A minibinder against a (p)ppGpp synthetase/hydrolase

The binder covers a mostly helical surface of a gammaproteobacterial GTP pyrophosphokinase, also called (p)ppGpp synthetase II / guanosine-3',5'-bis(diphosphate) 3'-pyrophosphohydrolase. Aliphatic side chains make up much of this surface, with histidines and charged residues among and around them.

Target sequence: MYLFESLNQLIQTYLPEDQIKRLQQAYLVARDAHEGQTRSSGEPYITHPVAVACILAEMKLDYETLMAALLHDVIEDTPATYQDMEQLFGKSVAELVEGVSKLDKLNFRDKKEAQAENSAR

The binder has 89 residues and lays its second helix across the site, with further contacts from the first and third helices and the loops.

Starting sequence: MTERNRRFVLRVLRRNARAGELARANPDNQNDGYLRVLLIYYAQRNLEIQAEEAGVSPGSPEFEAVRARAVEDAREFWEEMARILRELQ

Backbone model:
Amino acid sequence: MYLFESLNQLIQTYLPEDQIKRLQQAYLVARDAHEGQTRSSGEPYITHPVAVACILAEMKLDYETLMAALLHDVIEDTPATYQDMEQLFGKSVAELVEGVSKLDKLNFRDKKEAQAENSAR
Amino acid sequence: MTERNRRFVLRVLRRNARAGELARANPDNQNDGYLRVLLIYYAQRNLEIQAEEAGVSPGSPEFEAVRARAVEDAREFWEEMARILRELQ
């Protein structure tokens, strides 16, 4: 998985192998959930969550935060649900993902819709 | 910290935080659940905005500069967020 390798190079410096394996699972779930989606620039959508996870890995954040970064758009942009996240990754990760989703909704609702749509589209 | 980042931190805290959540948030705990949510939110929005403004994608060689800047922005966001929360608590 070439995109996961970018994250893998960073996390191998500070995370144990069992946590890296869980992060790879989160990556595969996120990749599969976004299958067929692309950014406006044409690359696969999964590249955005991976890039966010890499930023947080540079800060050496915990593996649950990195998993939530990989999954942060899955509930908003795919058929996957909070219950799917909780079953696969546990309540802690699911709550982080839901929390980020709630922040997007609050900002979208409180800002002019045109600005939020330009950022989201 | 840049003026842009300070304004963004204040906007996020004012619009998205509730008094109860802010009162329970612990800026000295790197694993605080609410602060981690704010950080993930900031990092993803900041990266999206900077990549769009620069016209670069994760597959381009120019992206490394955008990502490096976004890392520094995320560190500054955390530090300013922690500073503001300590003043409120």

All structures and changes in binding described here come from computation, not experiment. Each step makes substitutions in the working design, the best binder up to that point.

Step 1 is Y41->F/Q44->S, on the second helix. Y41 lies against target L103 and D104 and hydrogen-bonds to N107, while Q44 touches target V52 and H72 and bonds to D104. Predicted affinity is about the same, so the starting design stays. F41 trades its hydrogen bond for packing that extends to target V100 and F108, and S44 bonds to target H48 and H72. Gains and losses may cancel.

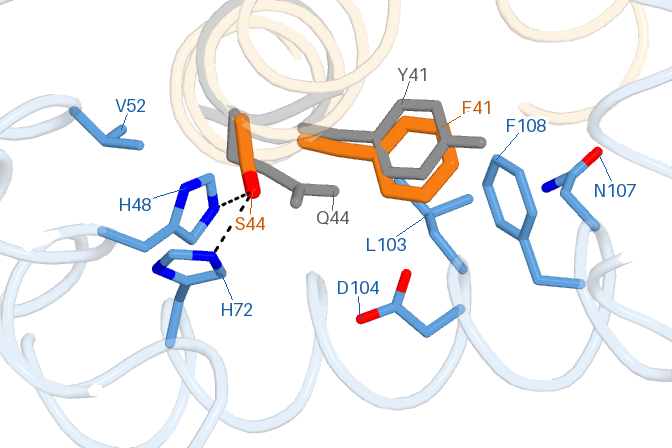
Y41->F/Q44->S near target H48, H72, L103 and N107, with old side chains gray, new ones orange and target residues blue. The close-ups each come from a single predicted structure, whose polar contacts are dashed; only those that persist from model to model count as bonds in the text.

Step 2 is V12->E/P58->Y. V12, on the first helix, has no stable contact, and the loop residue P58 touches target E43. The pair is expected to enhance affinity and enters the working design. Y58 spreads across target R39, E43, T47, H48 and A51, hydrogen-bonding to H48 and, through its backbone, to E43. E12 only grazes target L103 and L106. The tyrosine is the likelier contributor, since its broad ring covers surface beyond proline's reach, though neither change is tested alone.

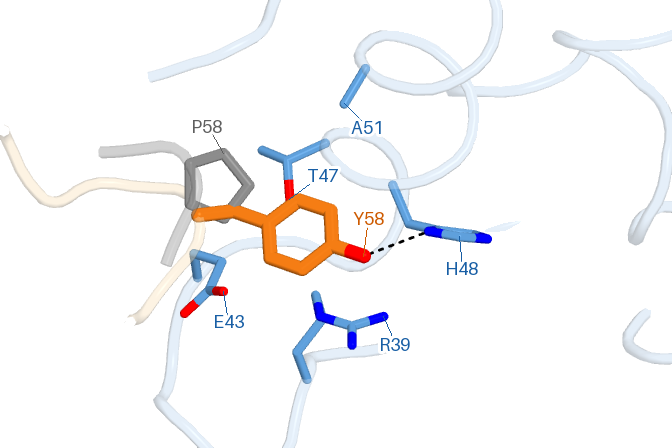
P58->Y with target R39, E43, T47, H48 and A51.

In step 3, R36->A/R69->E, the second-helix R36 starts with a salt bridge to target D62, a hydrogen bond to T65 and packing against L96. R69, on the third helix, has no lasting contact. The prediction hardly moves, and neither substitution is kept. A36 scarcely reaches the target, but binder N31 gains a bond to the backbone of target D62. That may compensate, or the salt bridge may be worth little in competition with water.

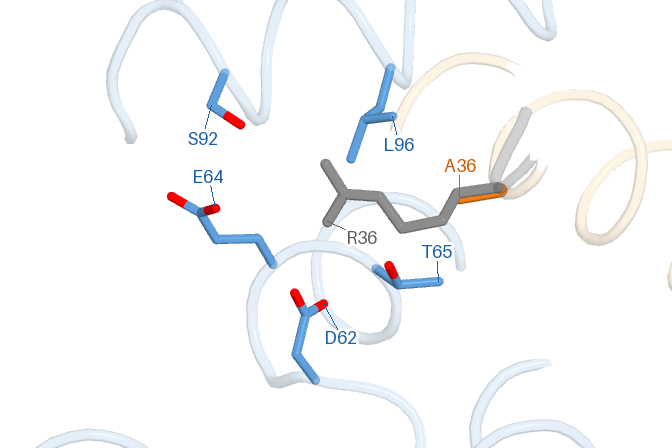
R36->A with target D62, T65 and L96.

Step 4 tries V37->M/Y58->Q. V37 sits on the second helix against target L96, G99 and V100, and Y58 covers the patch around target H48. This variant comes out behind in the prediction. M37 now meets target G99 and L103. Q58 still bonds to target E43 and H48 but gives up R39, T47 and A51, which suggests that hydrogen bonds cannot replace the ring's packing.

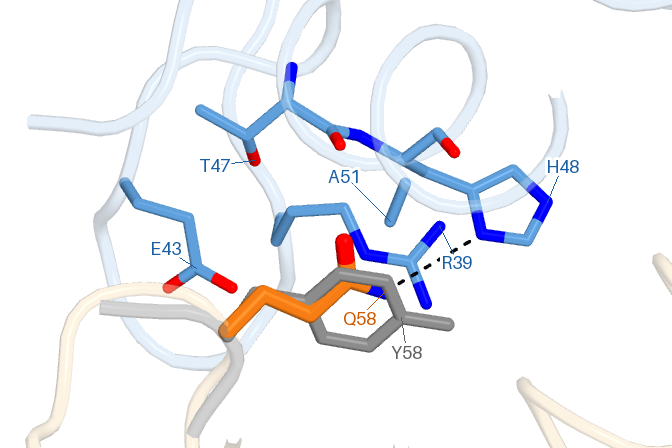
Y58->Q with target R39, E43, T47, H48 and A51.

Step 5, Y41->V/L47->N, changes two second-helix residues: Y41, on target V100, L103, D104 and N107, and L47, on target A51 and I55. The result is far less likely to bind, by the model. V41 retains only target V100 and L103, and N47 only I55. Both sites lose packing, and placing a polar amide on a nonpolar patch is probably costly, but this step cannot divide the blame.

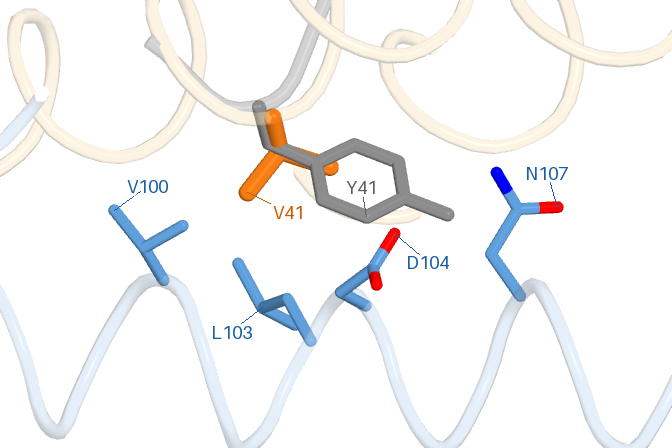
Y41->V with target V100, L103, D104 and N107.

Step 6 is L38->S/Y41->L. L38, also on the second helix, rests on target L103 alongside Y41, which bonds to target N107. The change is expected to reduce affinity. S38 barely reaches target L103, while L41 holds L103 and D104 but loses V100 and the hydrogen bond. Binder F8 also comes off target L106, so thinner hydrophobic cover of this helix is a plausible cause.

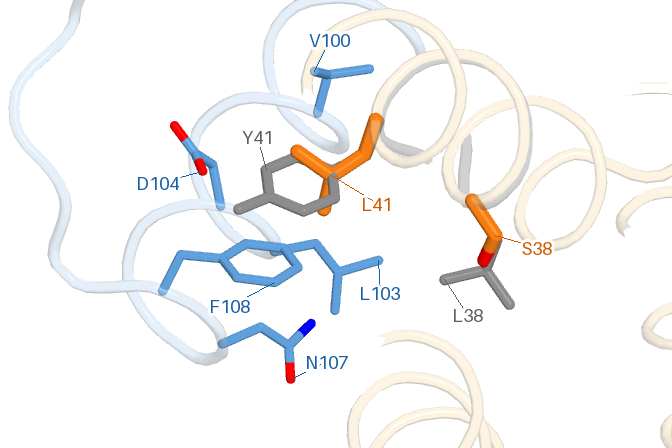
L38->S/Y41->L with target V100, L103, D104 and N107.

Step 7 brings E48->D/A70->F. On the second helix, E48 pairs with target R39 and touches H48; on the third, A70 meets target I55. The variant falls far behind in the prediction. Yet D48 keeps the salt bridge and bonds to target H48, and F70 still touches I55, so the contacts do not explain the loss. A phenyl ring might crowd a space suited to a methyl group, or the shorter acid might strain the ion pair.

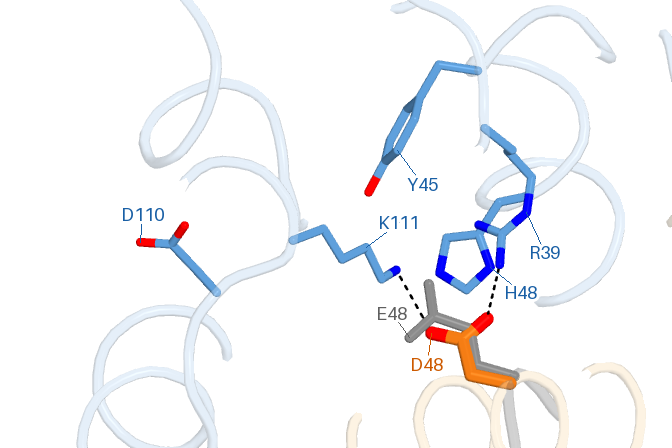
E48->D with target R39, Y45 and H48.

Step 8 is R45->K/R67->K. R45, on the second helix, brushes target N107, and R67, on the third, bonds to target Y2 and forms a salt bridge with E58. Modelled affinity is essentially unchanged, and the arginines stay. K45 brushes target D104, while K67 keeps the bridge and exchanges target Y2 for I55. Binder E48 loses its bridge to target R39 as binder R4 gains one to target D110, perhaps an even trade.

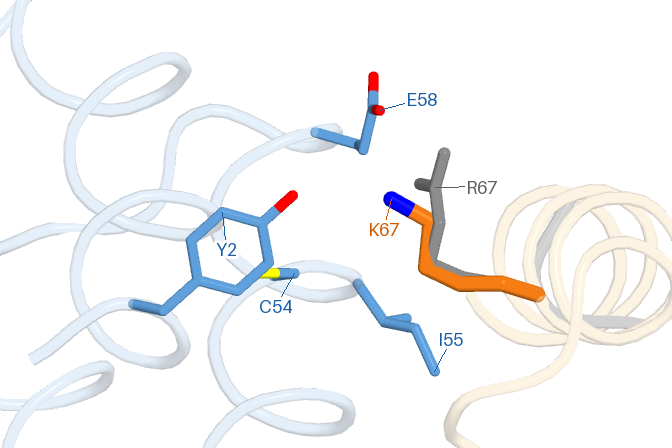
R67->K with target Y2, C54, I55 and E58.

Step 9, V71->F/W78->A, is on the third helix, where V71 lies against target I55 and E58 and W78 just reaches M59. It comes out level in the prediction and is not carried forward. F71 extends to target M59 and A78 remains marginal, but binder A70 and R75 lose their contacts. The larger ring seems to gain its footing at its neighbours' expense.

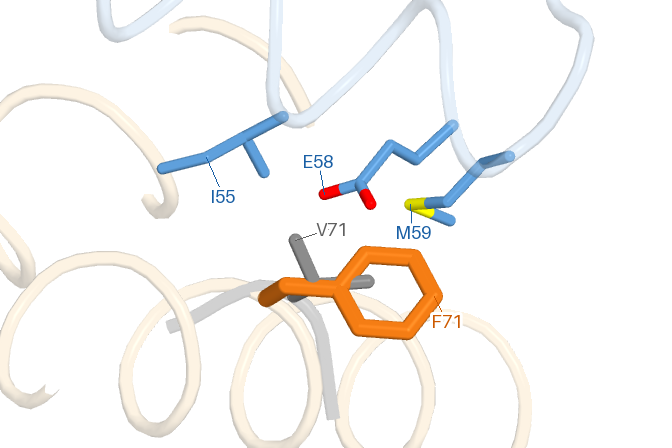
V71->F with target I55, E58 and M59.

In step 10, S57->H/R67->L, the loop serine initially skims target S41 and E43, and R67 holds target Y2 and E58. No appreciable change in affinity is expected, and the working design stands. H57 settles against target S41, and L67 against Y2, A51 and I55. Nonpolar packing can apparently stand in for the arginine's polar bonds.

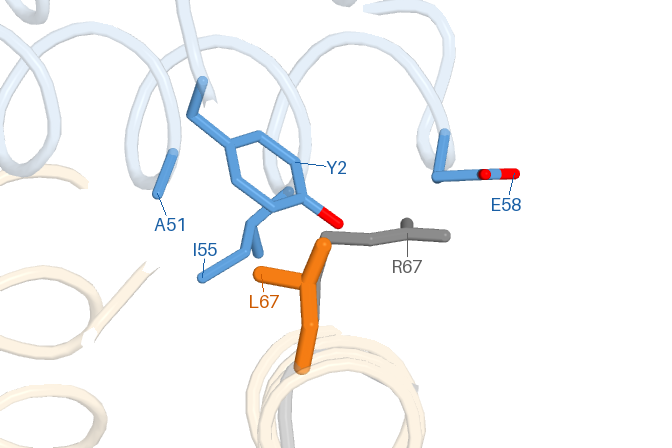
R67->L with target Y2, A51, I55 and E58.

Step 11 combines V37->M/Y41->V, replacing residues that together follow the target helix from L96 to N107. By the model, it is about as likely to bind as the working design, which is retained. M37 touches target G99 and V100, and V41 touches V100 and L103. Binder N5 and Q44 pick up bonds to target N107 and D104, possibly covering for the tyrosine. This tolerance points toward Y58->Q and L47->N as the liabilities in steps 4 and 5, although the present substitutions could be compensating for each other.

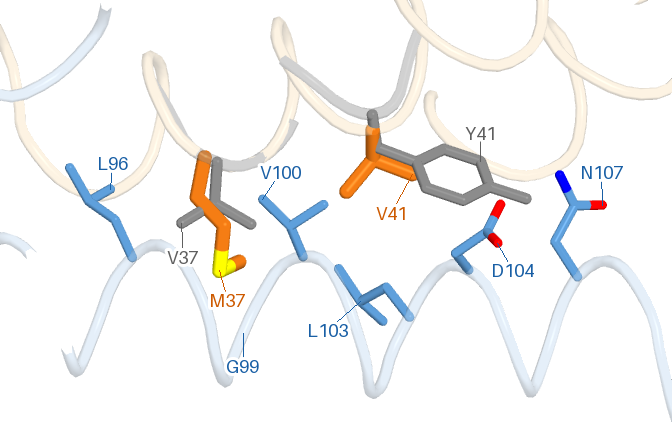
V37->M/Y41->V with target L96, G99, V100, L103 and N107.

Step 12 is E12->D/A74->G. Both residues make only glancing contact, E12 with target L103 and L106, and the third-helix A74 with target I55 and M59. The pair is expected to reduce affinity sharply. D12 has no stable contact and G74 only grazes target M59. Elsewhere, binder F8 leaves target L106, and binder L39 leaves target L56 and M59. Glycine and aspartate both favor helices less than the residues they replace, so the damage may come from a loosened scaffold.

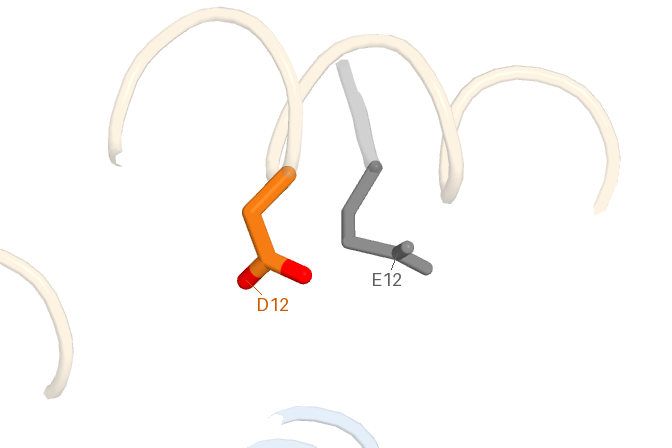
E12->D, with the old binder laid onto the new pose and no target residue near enough to draw.

Step 13 makes L47->Y/R75->E. L47 sits on target A51 and I55, while R75, on the third helix, touches target M59 and bonds to the backbone of E58. The model finds this design less likely to bind. Y47 keeps the leucine's partners and E75 still meets target M59, but the backbone bond is gone, as are the links from binder E48 to target R39 and the hydrogen bond from binder Y58 to target H48. The new ring may disturb its neighbours, and target E58 may repel the new acid.

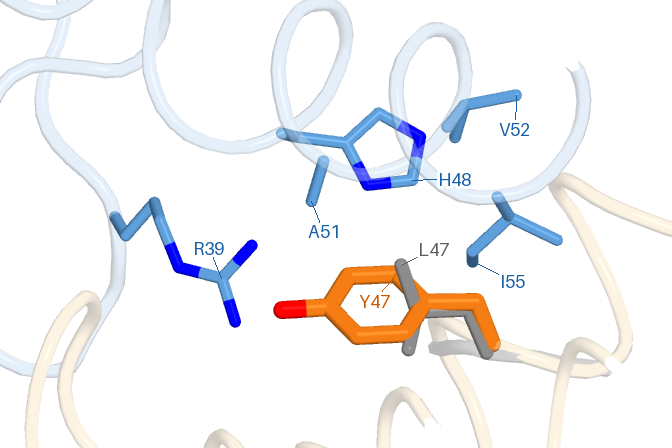
L47->Y with target R39, H48, A51 and I55.

Step 14 is N16->R/R36->A. N16, on the first helix, has no persistent contact in the working design, and R36 engages target D62, T65 and L96. This variant comes out ahead in the prediction, and both substitutions are kept. R16 lightly touches target L103 and A36 barely meets T65 and L96, while binder Q30 and N31 gain bonds to the target backbone at M59 and D62. Since R36->A was neutral alongside R69->E, R16 may matter, though its own contact hardly explains why. Closer seating of the binder loop may also help.

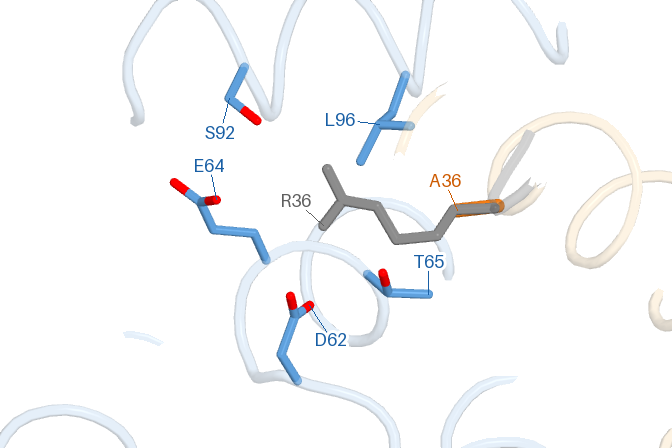
R36->A with target D62, E64, T65 and L96.

Step 15 tests E12->S/Y58->Q. E12 now rests on target L103, and Y58 still spans the patch around target H48. Affinity is expected to drop. S12 makes only slight contact, Q58 holds just target T47, and binder F63 loses target A51. Glutamine at 58 has now accompanied a predicted loss with two different partners, strengthening the case for the ring.

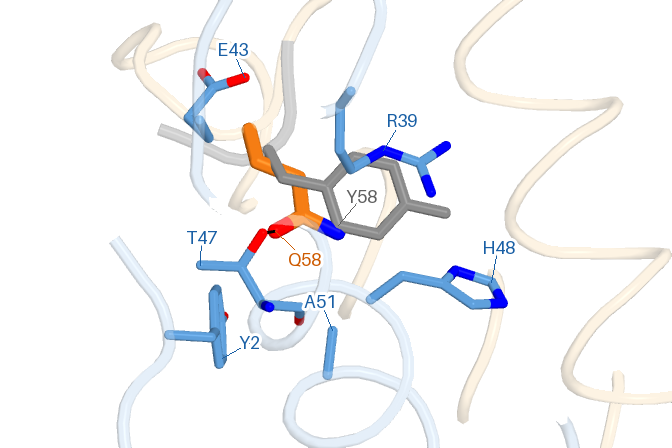
Y58->Q with target R39, E43, T47 and H48.

Step 16 is L39->V/R45->M, on the second helix. L39 lies against target L56 and M59, and R45 is close to the like charge of target K111. The prediction puts this variant behind. M45 removes that pairing but makes no steady contact, and V39 keeps only target L56. Valine, shorter and less suited to a helix, probably costs more than relieving the repulsion returns.

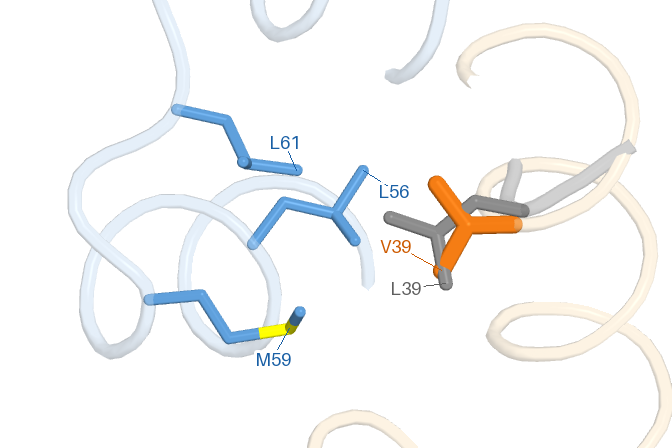
L39->V with target L56, M59 and L61.

The best design is that of step 14, carrying V12->E/N16->R/R36->A/P58->Y. It comes out far ahead of the start in the prediction, and its interface is modelled with confidence.

Final sequence: MTERNRRFVLRELRRRARAGELARANPDNQNDGYLAVLLIYYAQRNLEIQAEEAGVSYGSPEFEAVRARAVEDAREFWEEMARILRELQ

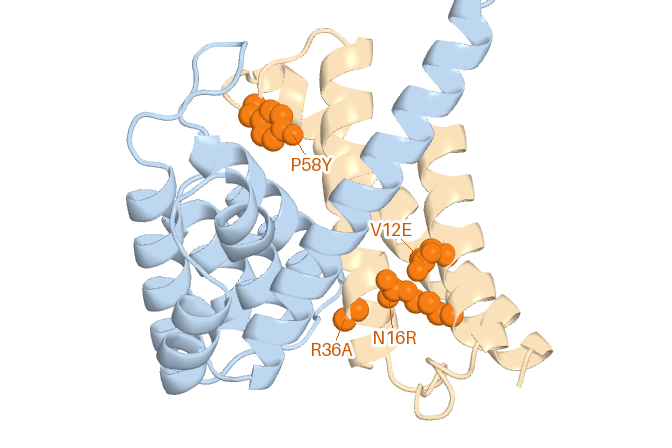
The final complex, with the target pale blue, the binder pale orange and side chains that differ from the start as orange spheres.

The predictions favor a second helix with a hydrophobic face: V37, L38, I40 and Y41 around target V100 and L103, L39 on target L56 and M59, and L47 on target A51 and I55. Polar Q44 and E48 meet the target's histidines and R39. In the binder's loops, the model prefers tyrosine at 58, spread over the patch around target H48, and the best design has Q30 and N31 bonding to the target backbone. Binder positions 36, 41, 67 and 71 accept quite different side chains in at least some combinations.

Because substitutions came in pairs, the cautions are inferences. The predictions argue against shortening the binder's leucines at 38, 39 and 47 or making them polar, and against glutamine at 58. They also disfavor variants with a bulky ring at 47 or 70, an acid at 75, glycine at 74, or aspartate in place of glutamate at 12 or 48.